Q: The target is a helix-turn-helix domain-containing protein from Alicyclobacillaceae.

Target sequence: MTDELLDFKQAAEFLRVSDKVLMKLLQEENVPARKIGNQWRFSKQALINWIAEGNSRDYTKKMRDDT

Starting minibinder sequence: SEIKSQRGRYKYIASMAKEYKDASEEEMEEASKKIFRNISIEALEEFLEVLYSEVMLELIKQKFGDRGVRFLIFLRKYVEKLLKKKRKKKKKKQ

The two are predicted to dock like this:
């Protein structure tokens, strides 16, 4: 399986986040990325793994509307 | 942050797929009914965004294979149906 590399705009679309949010992730959340020259490159597989390892607990509390 | 909320949605859908990839359609429907009970239109719209994202499909395919993708497709249809139903009820009250 060939790992696909994404540029900044493609990564934002892949994750369904705004450019602003993605820049914040790069600065604060250790999103897997590599800077080659002045350009960001993202491994599709690394992004998938990073999402899969995240904590979902905070979201599930907010999702329910029974209180 | 918004991305932490989206990662939670991805993770939650992945956990559902793990639990229900081999379930009957009846079992998947019963589980979805409980999970999405009393959910707002806005939250349901957020879930639908995640359900149709490319990263969700790739994650499910890699972790759970075709049976996971089967569950993902089921859940997409369920959430769309529920959202349509909730929107229709909201318009009737207006």
């Amino acid at each position: 399986m060939t790992d696909e590399l994404l540029d900044f705009k493609q990564a934002a679309e892949f994750l369904r986040v705004s450019d602003k949010v993605l820049m914040k992730l790069l600065q604060e959340e250790n999103v897997p990325a590599r800077k080659i020259g002045n350009q960001w490159r993202f491994s599709k597989q690394a992004l998938i793994n990073w999402i899969a390892e995240g904590n979902s607990r905070d979201y599930t509390k907010k999702m329910r509307d029974d209180t | 942050s918004e991305i932490k909320s989206q990662r939670g949605r991805y993770k939650y859908i992945a956990s559902m797929a793990k639990e229900y990839k081999d379930a009957s359609e009846e079992e998947m429907e019963e589980a979805s009914k409980k999970i999405f009970r009393n959910i707002s239109i806005e939250a349901l719209e957020e879930f639908l965004e995640v359900l149709y994202s490319e990263v969700m499909l790739e994650l499910i395919k890699q972790k759970f294979g075709d049976r996971g993708v089967r569950f993902l497709i089921f859940l997409r249809k369920y959430v769309e149906k529920l959202l349509k139903k909730k929107r229709k009820k909201k318009k009737k009250k207006q």

A: All structures here are modelled, and every effect on binding is predicted from them rather than measured.

Q: Is the binder's I35→W mutant predicted to bind more tightly than the starting design?

A: No, about as tightly. A large aromatic ring replaces a branched side chain in the binder's second helix, but neither version has a reliable placement on the target. The starting design remains the current lead.

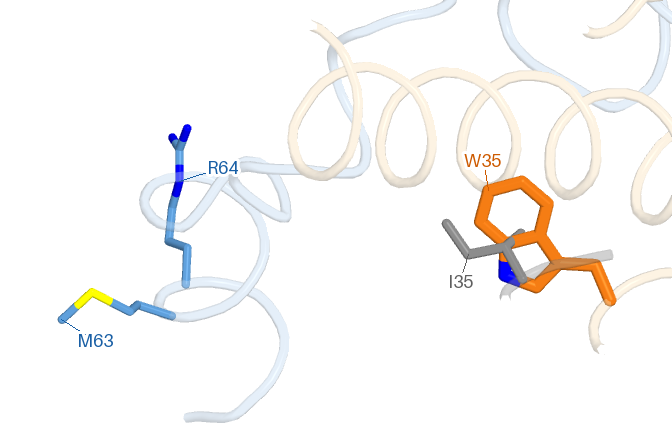
I35→W with target M63 and R64, showing the old side chain in gray, the new one in orange and target residues in blue. These views use one predicted model apiece and draw its polar contacts as dashes; a bond that most other predictions lack is treated as absent in the text.

Q: How would Y10→F change the binder's engagement with the target?

A: It strengthens predicted engagement and becomes the current lead. The binder now takes a defined position, with F10 in its first helix resting against target I51. The edit removes only a hydroxyl, which suggests that this hydrophobic spot prefers a wholly nonpolar ring.

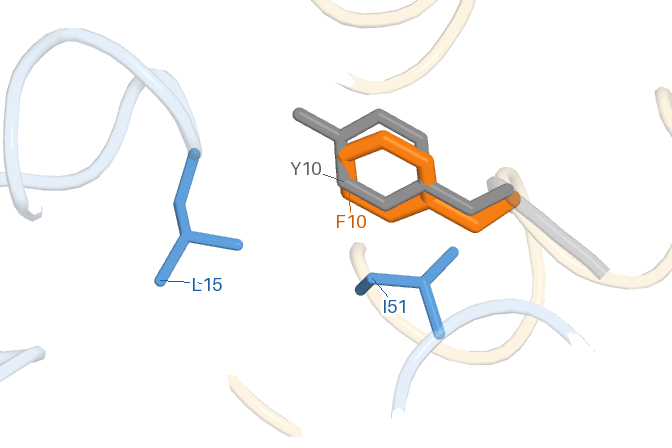
Y10→F with target L15 and I51, the two designs superimposed.

Q: Does the binder bind better with K11→Q?

A: No, the prediction is about the same, so the edit is not kept. Lysine only grazes target I51, and glutamine just brushes target I51, G54, N55, S56 and Y59. Elsewhere, gains at target M63 and R16 may offset losses at target V21 and F14.

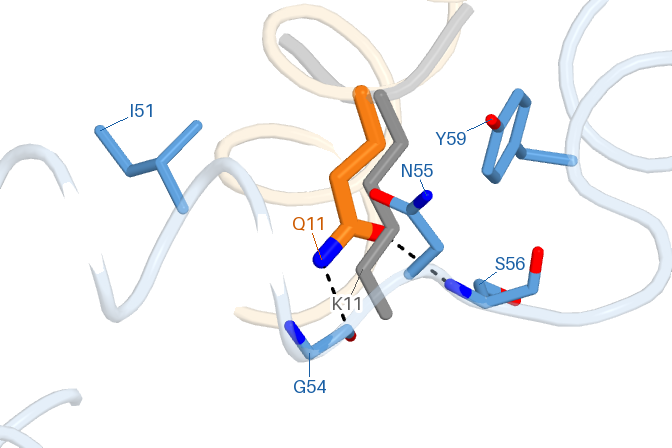
K11→Q with target I51, G54, N55, S56 and Y59, the designs superimposed.

Q: Tell me whether R7→K leaves binding better or worse than in the current lead.

A: Neither; computed binding looks about equal, and R7 stays. Both long, positive side chains reach from the first helix to target W50. Lysine also meets target I51, and binder F47 picks up target M63, with no evident benefit.

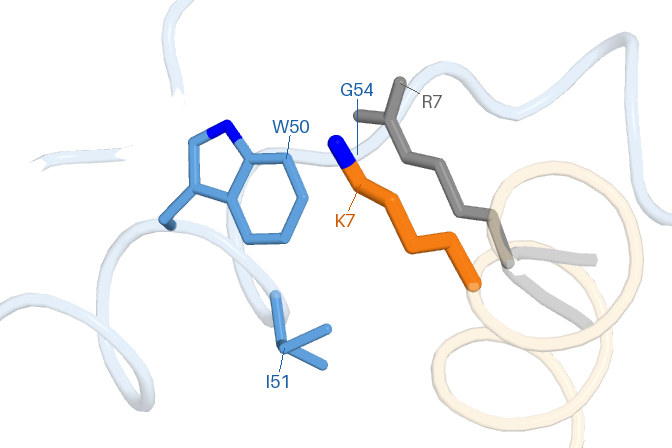
R7→K in an overlay with target W50, I51 and G54.

Q: Can E54→M be regarded as beneficial?

A: No, it is predicted to be inconsequential and is left out. In the binder's fourth helix, glutamate and methionine both lie against target F14. The mutant adds a hydrogen bond between that residue's backbone and its own, plus contacts elsewhere with target Y59 and M63, yet these bring no net gain.

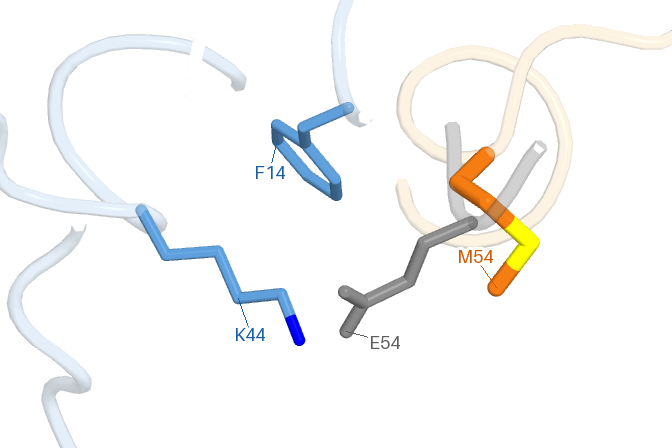
E54→M with target F14 and K44.

Q: For K11→R, which way does binding move, if at all?

A: Predicted binding moves neither way, and the lead is unchanged. Arginine keeps the positive charge and skims target W50, I51 and E53, where lysine skims I51. Neither makes a firm contact.

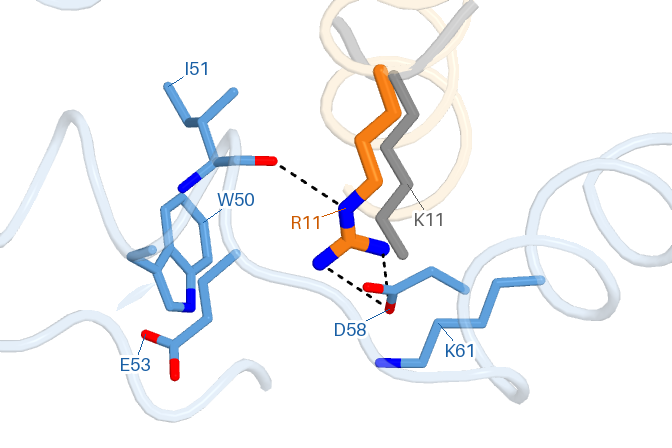
K11→R in an overlay with target W50, I51, E53, D58 and K61.

Q: Does the L59→I mutant bind more tightly than the current lead?

A: No, it is expected to bind less tightly, so L59 stays. From the fourth helix, leucine nestles against target I48, I51 and A52; with isoleucine, the binder's placement becomes uncertain. The two are the same size, so branching closer to the backbone may fit this patch or the helix less well.

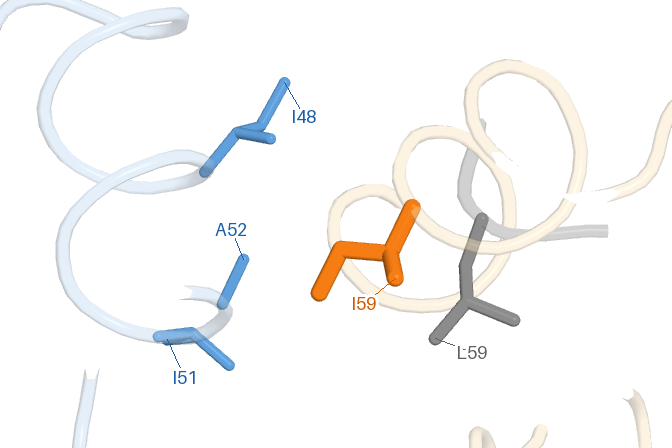
L59→I with target I48, I51 and A52.

Q: How would Q6→V/S15→G/I35→T change engagement?

A: It strengthens modelled engagement, and all three edits enter the current lead. In the first helix, V6 lightly touches target V17, whereas glutamine has no consistent partner. Binder positions 15 and 35 make no lasting target contact before or after, and binder I3 loses target V21. These contacts do not explain the gain, and no single edit can take the credit.

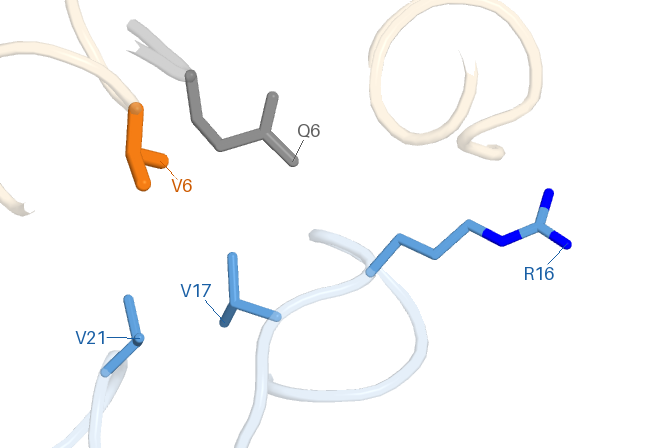
Q6→V with target R16, V17 and V21.

Q: Does the binder bind better with R7→A/F10→E/E54→R?

A: No, it is predicted to bind worse and is dropped. In the lead, R7 forms a salt bridge with target E29 and lies along target W50 and G54, F10 covers target I51, and E54 meets target F14 while pairing with target K44. The mutant has no dependable placement. Shortening the arginine, putting charge on a hydrophobic patch and reversing a paired charge could each contribute.

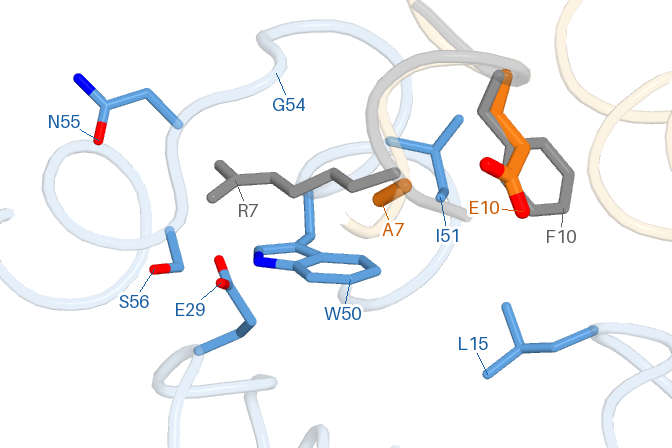
R7→A/F10→E in an overlay with target residues including L15, E29, W50 and I51.

Q: Does S5→T leave binding better or worse?

A: Neither; the prediction is about equal, so serine stays. Neither small polar residue holds the target from this binder loop, and a new contact between binder K11 and target N55 makes no apparent difference.

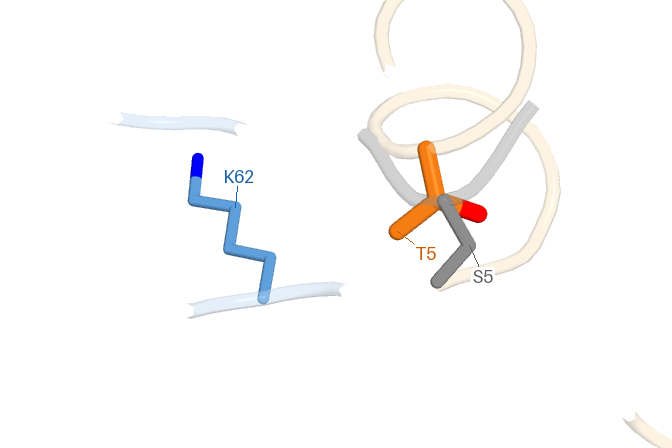
S5→T in an overlay with target K62.

Q: Can K4→F/E54→K/L59→V be regarded as beneficial?

A: No, it is computed to be detrimental, and the lead stands. The mutant no longer settles clearly on the target. Binder K4, in a loop, only grazes target E29 to begin with, but E54 pairs with target K44 and L59 covers target I48, I51 and A52. Charge repulsion and a shorter hydrophobic side chain are plausible causes, though the edits cannot be separated.

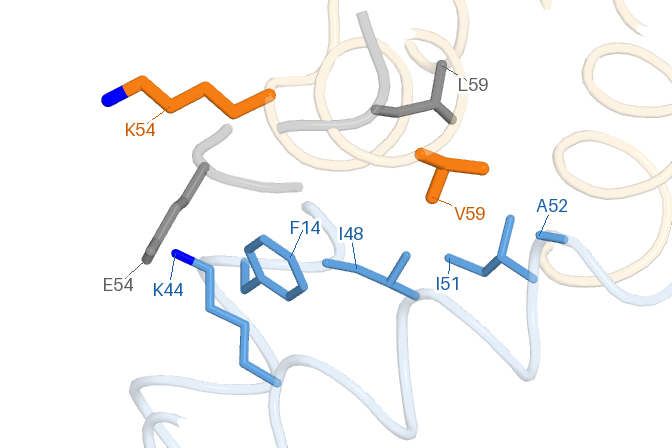
E54→K/L59→V with target F14, K44, I48, I51 and A52.

Q: For E58→H, what is the direction of any change in binding?

A: Downward: predicted binding deteriorates, and E58 stays. Both residues sit against target F14 and I48 from the fourth helix, so the contacts leave this unexplained. Losing negative charge near target K44 is one possibility.

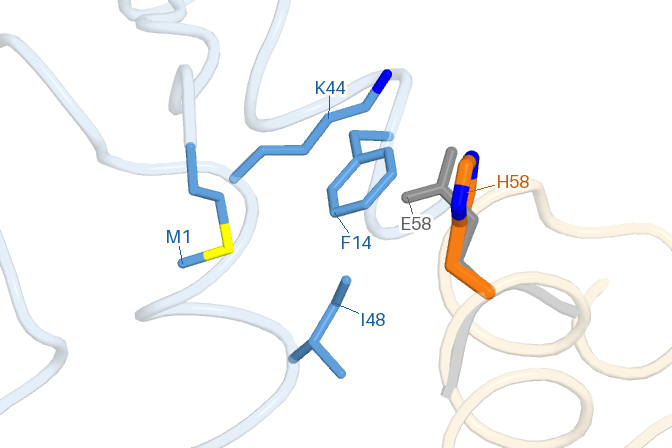
E58→H with target M1, F14, K44 and I48.

Q: Does the Q62→V mutant bind more tightly than the current lead?

A: No, less tightly by prediction, so it is set aside. Glutamine in the fourth helix hydrogen-bonds to target Q45 and leans on target I48. With valine, the binding position is unresolved, perhaps because its short, nonpolar side chain cannot supply that bond.

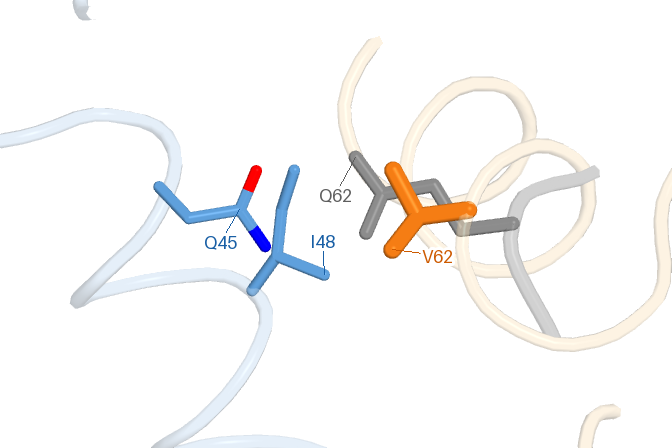
Q62→V with target Q45 and I48.

Q: How would A43→M change engagement?

A: It greatly strengthens predicted engagement and becomes the current lead. Neither residue at this third-helix position holds a contact with the target, but the binder shifts. Its E2 gains target Y59, R7 forms a salt bridge with target E53, and F10 reaches target L15, while its I3 leaves target L25 and E29. The effect appears indirect, possibly through how the binder's helices fit together.

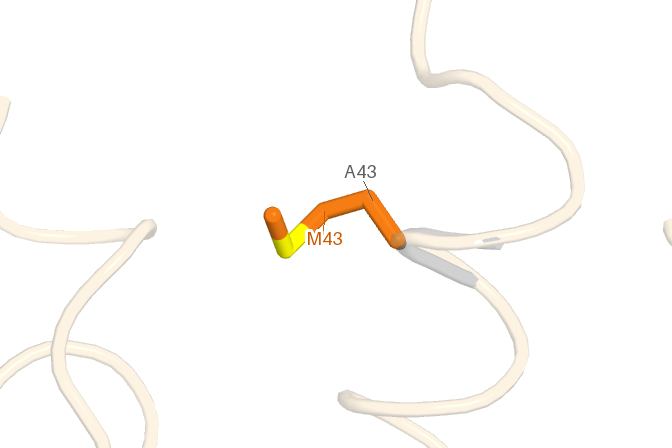
A43→M with the designs superimposed and no target residue near enough to draw.

Q: Does the binder bind better with S5→H/F10→Q/E54→R?

A: No, modelled binding is worse, and none of the edits is kept. Binder position 5 trades a faint touch on target E29 for one on Y59. Q10 keeps target I51 but loses L15, and R54 stays against target F14 but gives up the backbone bond and brings like charge near target K44. Elsewhere, links to target Y59 and E53 go, while binder E58 pairs with target K44 and binder K63 bonds to target N49. Reduced hydrophobic coverage and repulsion may both matter.

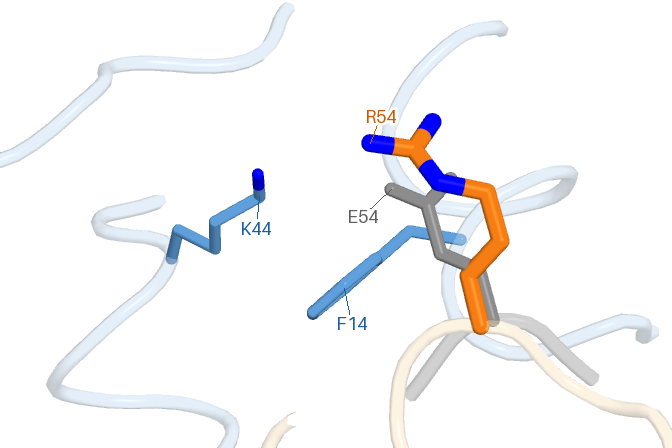
E54→R with target F14 and K44.

Q: Tell me whether E2→D/K11→Q/E49→D leaves binding better or worse.

A: Better, as predicted, and all three edits join the current lead. The binder shifts, and Q11 hydrogen-bonds to the backbone of target I51, where lysine bonds to that of target E53; both lie against I51. In the third helix, D49 keeps the salt bridge to target R16 and now also rests against it. Binder positions 2 and 12 lose target Y59. K11→Q alone makes no difference in an earlier lead, so the gain may depend on the other edits or the altered position.

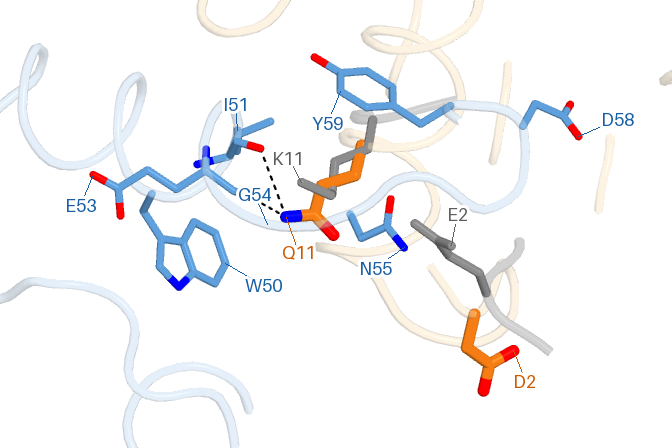
E2→D/K11→Q with target residues including W50, I51, E53 and Y59.

Q: Can S1→W/F10→L/Y20→M be regarded as beneficial?

A: No, it is predicted to be strongly detrimental and is discarded. Unlike serine, W1 at the binder's tip reaches target D58 and Y59, but L10 holds only target I51 and loses L15. Binder position 20 has no regular target partner either way. Binder V6 moves from target L25 to V17, and binder Q62 loses target I48. A poorer hydrophobic fit may outweigh the new contacts, though no edit is isolated.

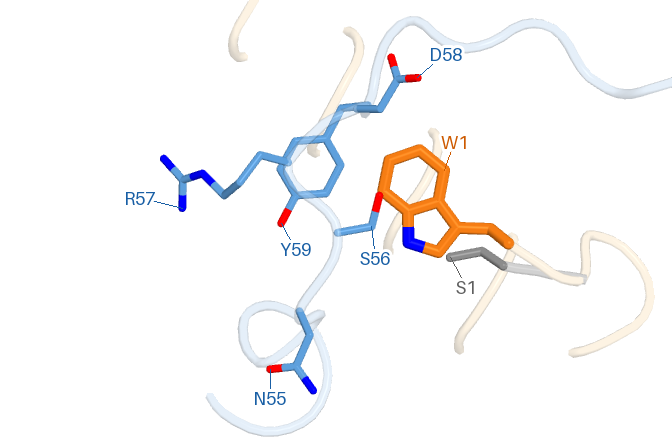
S1→W with target N55, S56, R57, D58 and Y59.

Q: Which design is best overall?

A: The one carrying E2→D/Q6→V/Y10→F/K11→Q/S15→G/I35→T/A43→M/E49→D. It is predicted to bind far better than the start, with a confidently modelled interface.

Its sequence: SDIKSVRGRFQYIAGMAKEYKDASEEEMEEASKKTFRNISIEMLEEFLDVLYSEVMLELIKQKFGDRGVRFLIFLRKYVEKLLKKKRKKKKKKQ

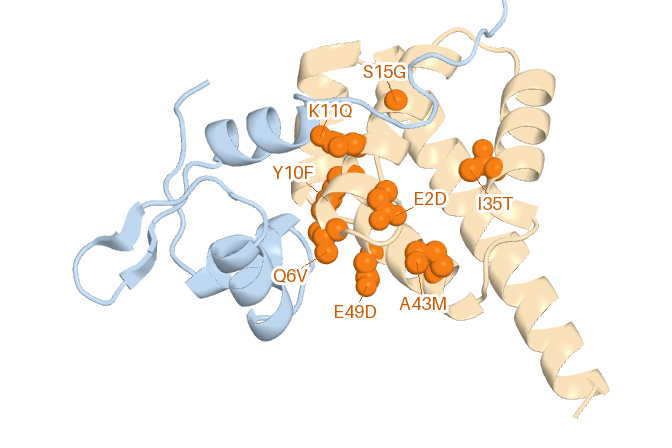
The whole complex, with the target pale blue, the binder pale orange and side chains that differ from the start as orange spheres.

Q: What does this target want from a binder?

A: The predictions favor nonpolar coverage of target F14, L15, I48, I51 and A52, supplied by phenylalanine at binder position 10, valine at 55 and leucine at 59, with binder V6 against target L25.

Around that patch they favor polar partners. Binder R7 and Q11 bond to the backbones of target W50 and I51, binder Q62 bonds to target Q45, and binder D49 pairs with target R16, which binder Y52 and S53 also flank. Binder E54 and V55 make backbone bonds to target F14, with binder E58 alongside. E54 also pairs with target K44, although an earlier lead tolerates methionine there, as it does lysine at 7. Away from the interface, methionine is strongly favored over alanine at binder position 43.

The predictions argue against isoleucine at binder position 59, histidine at 58 and valine at 62. Less certainly, since these edits come only in combinations, they also discourage valine at 59, positive charge at 54, and polar or smaller replacements for F10.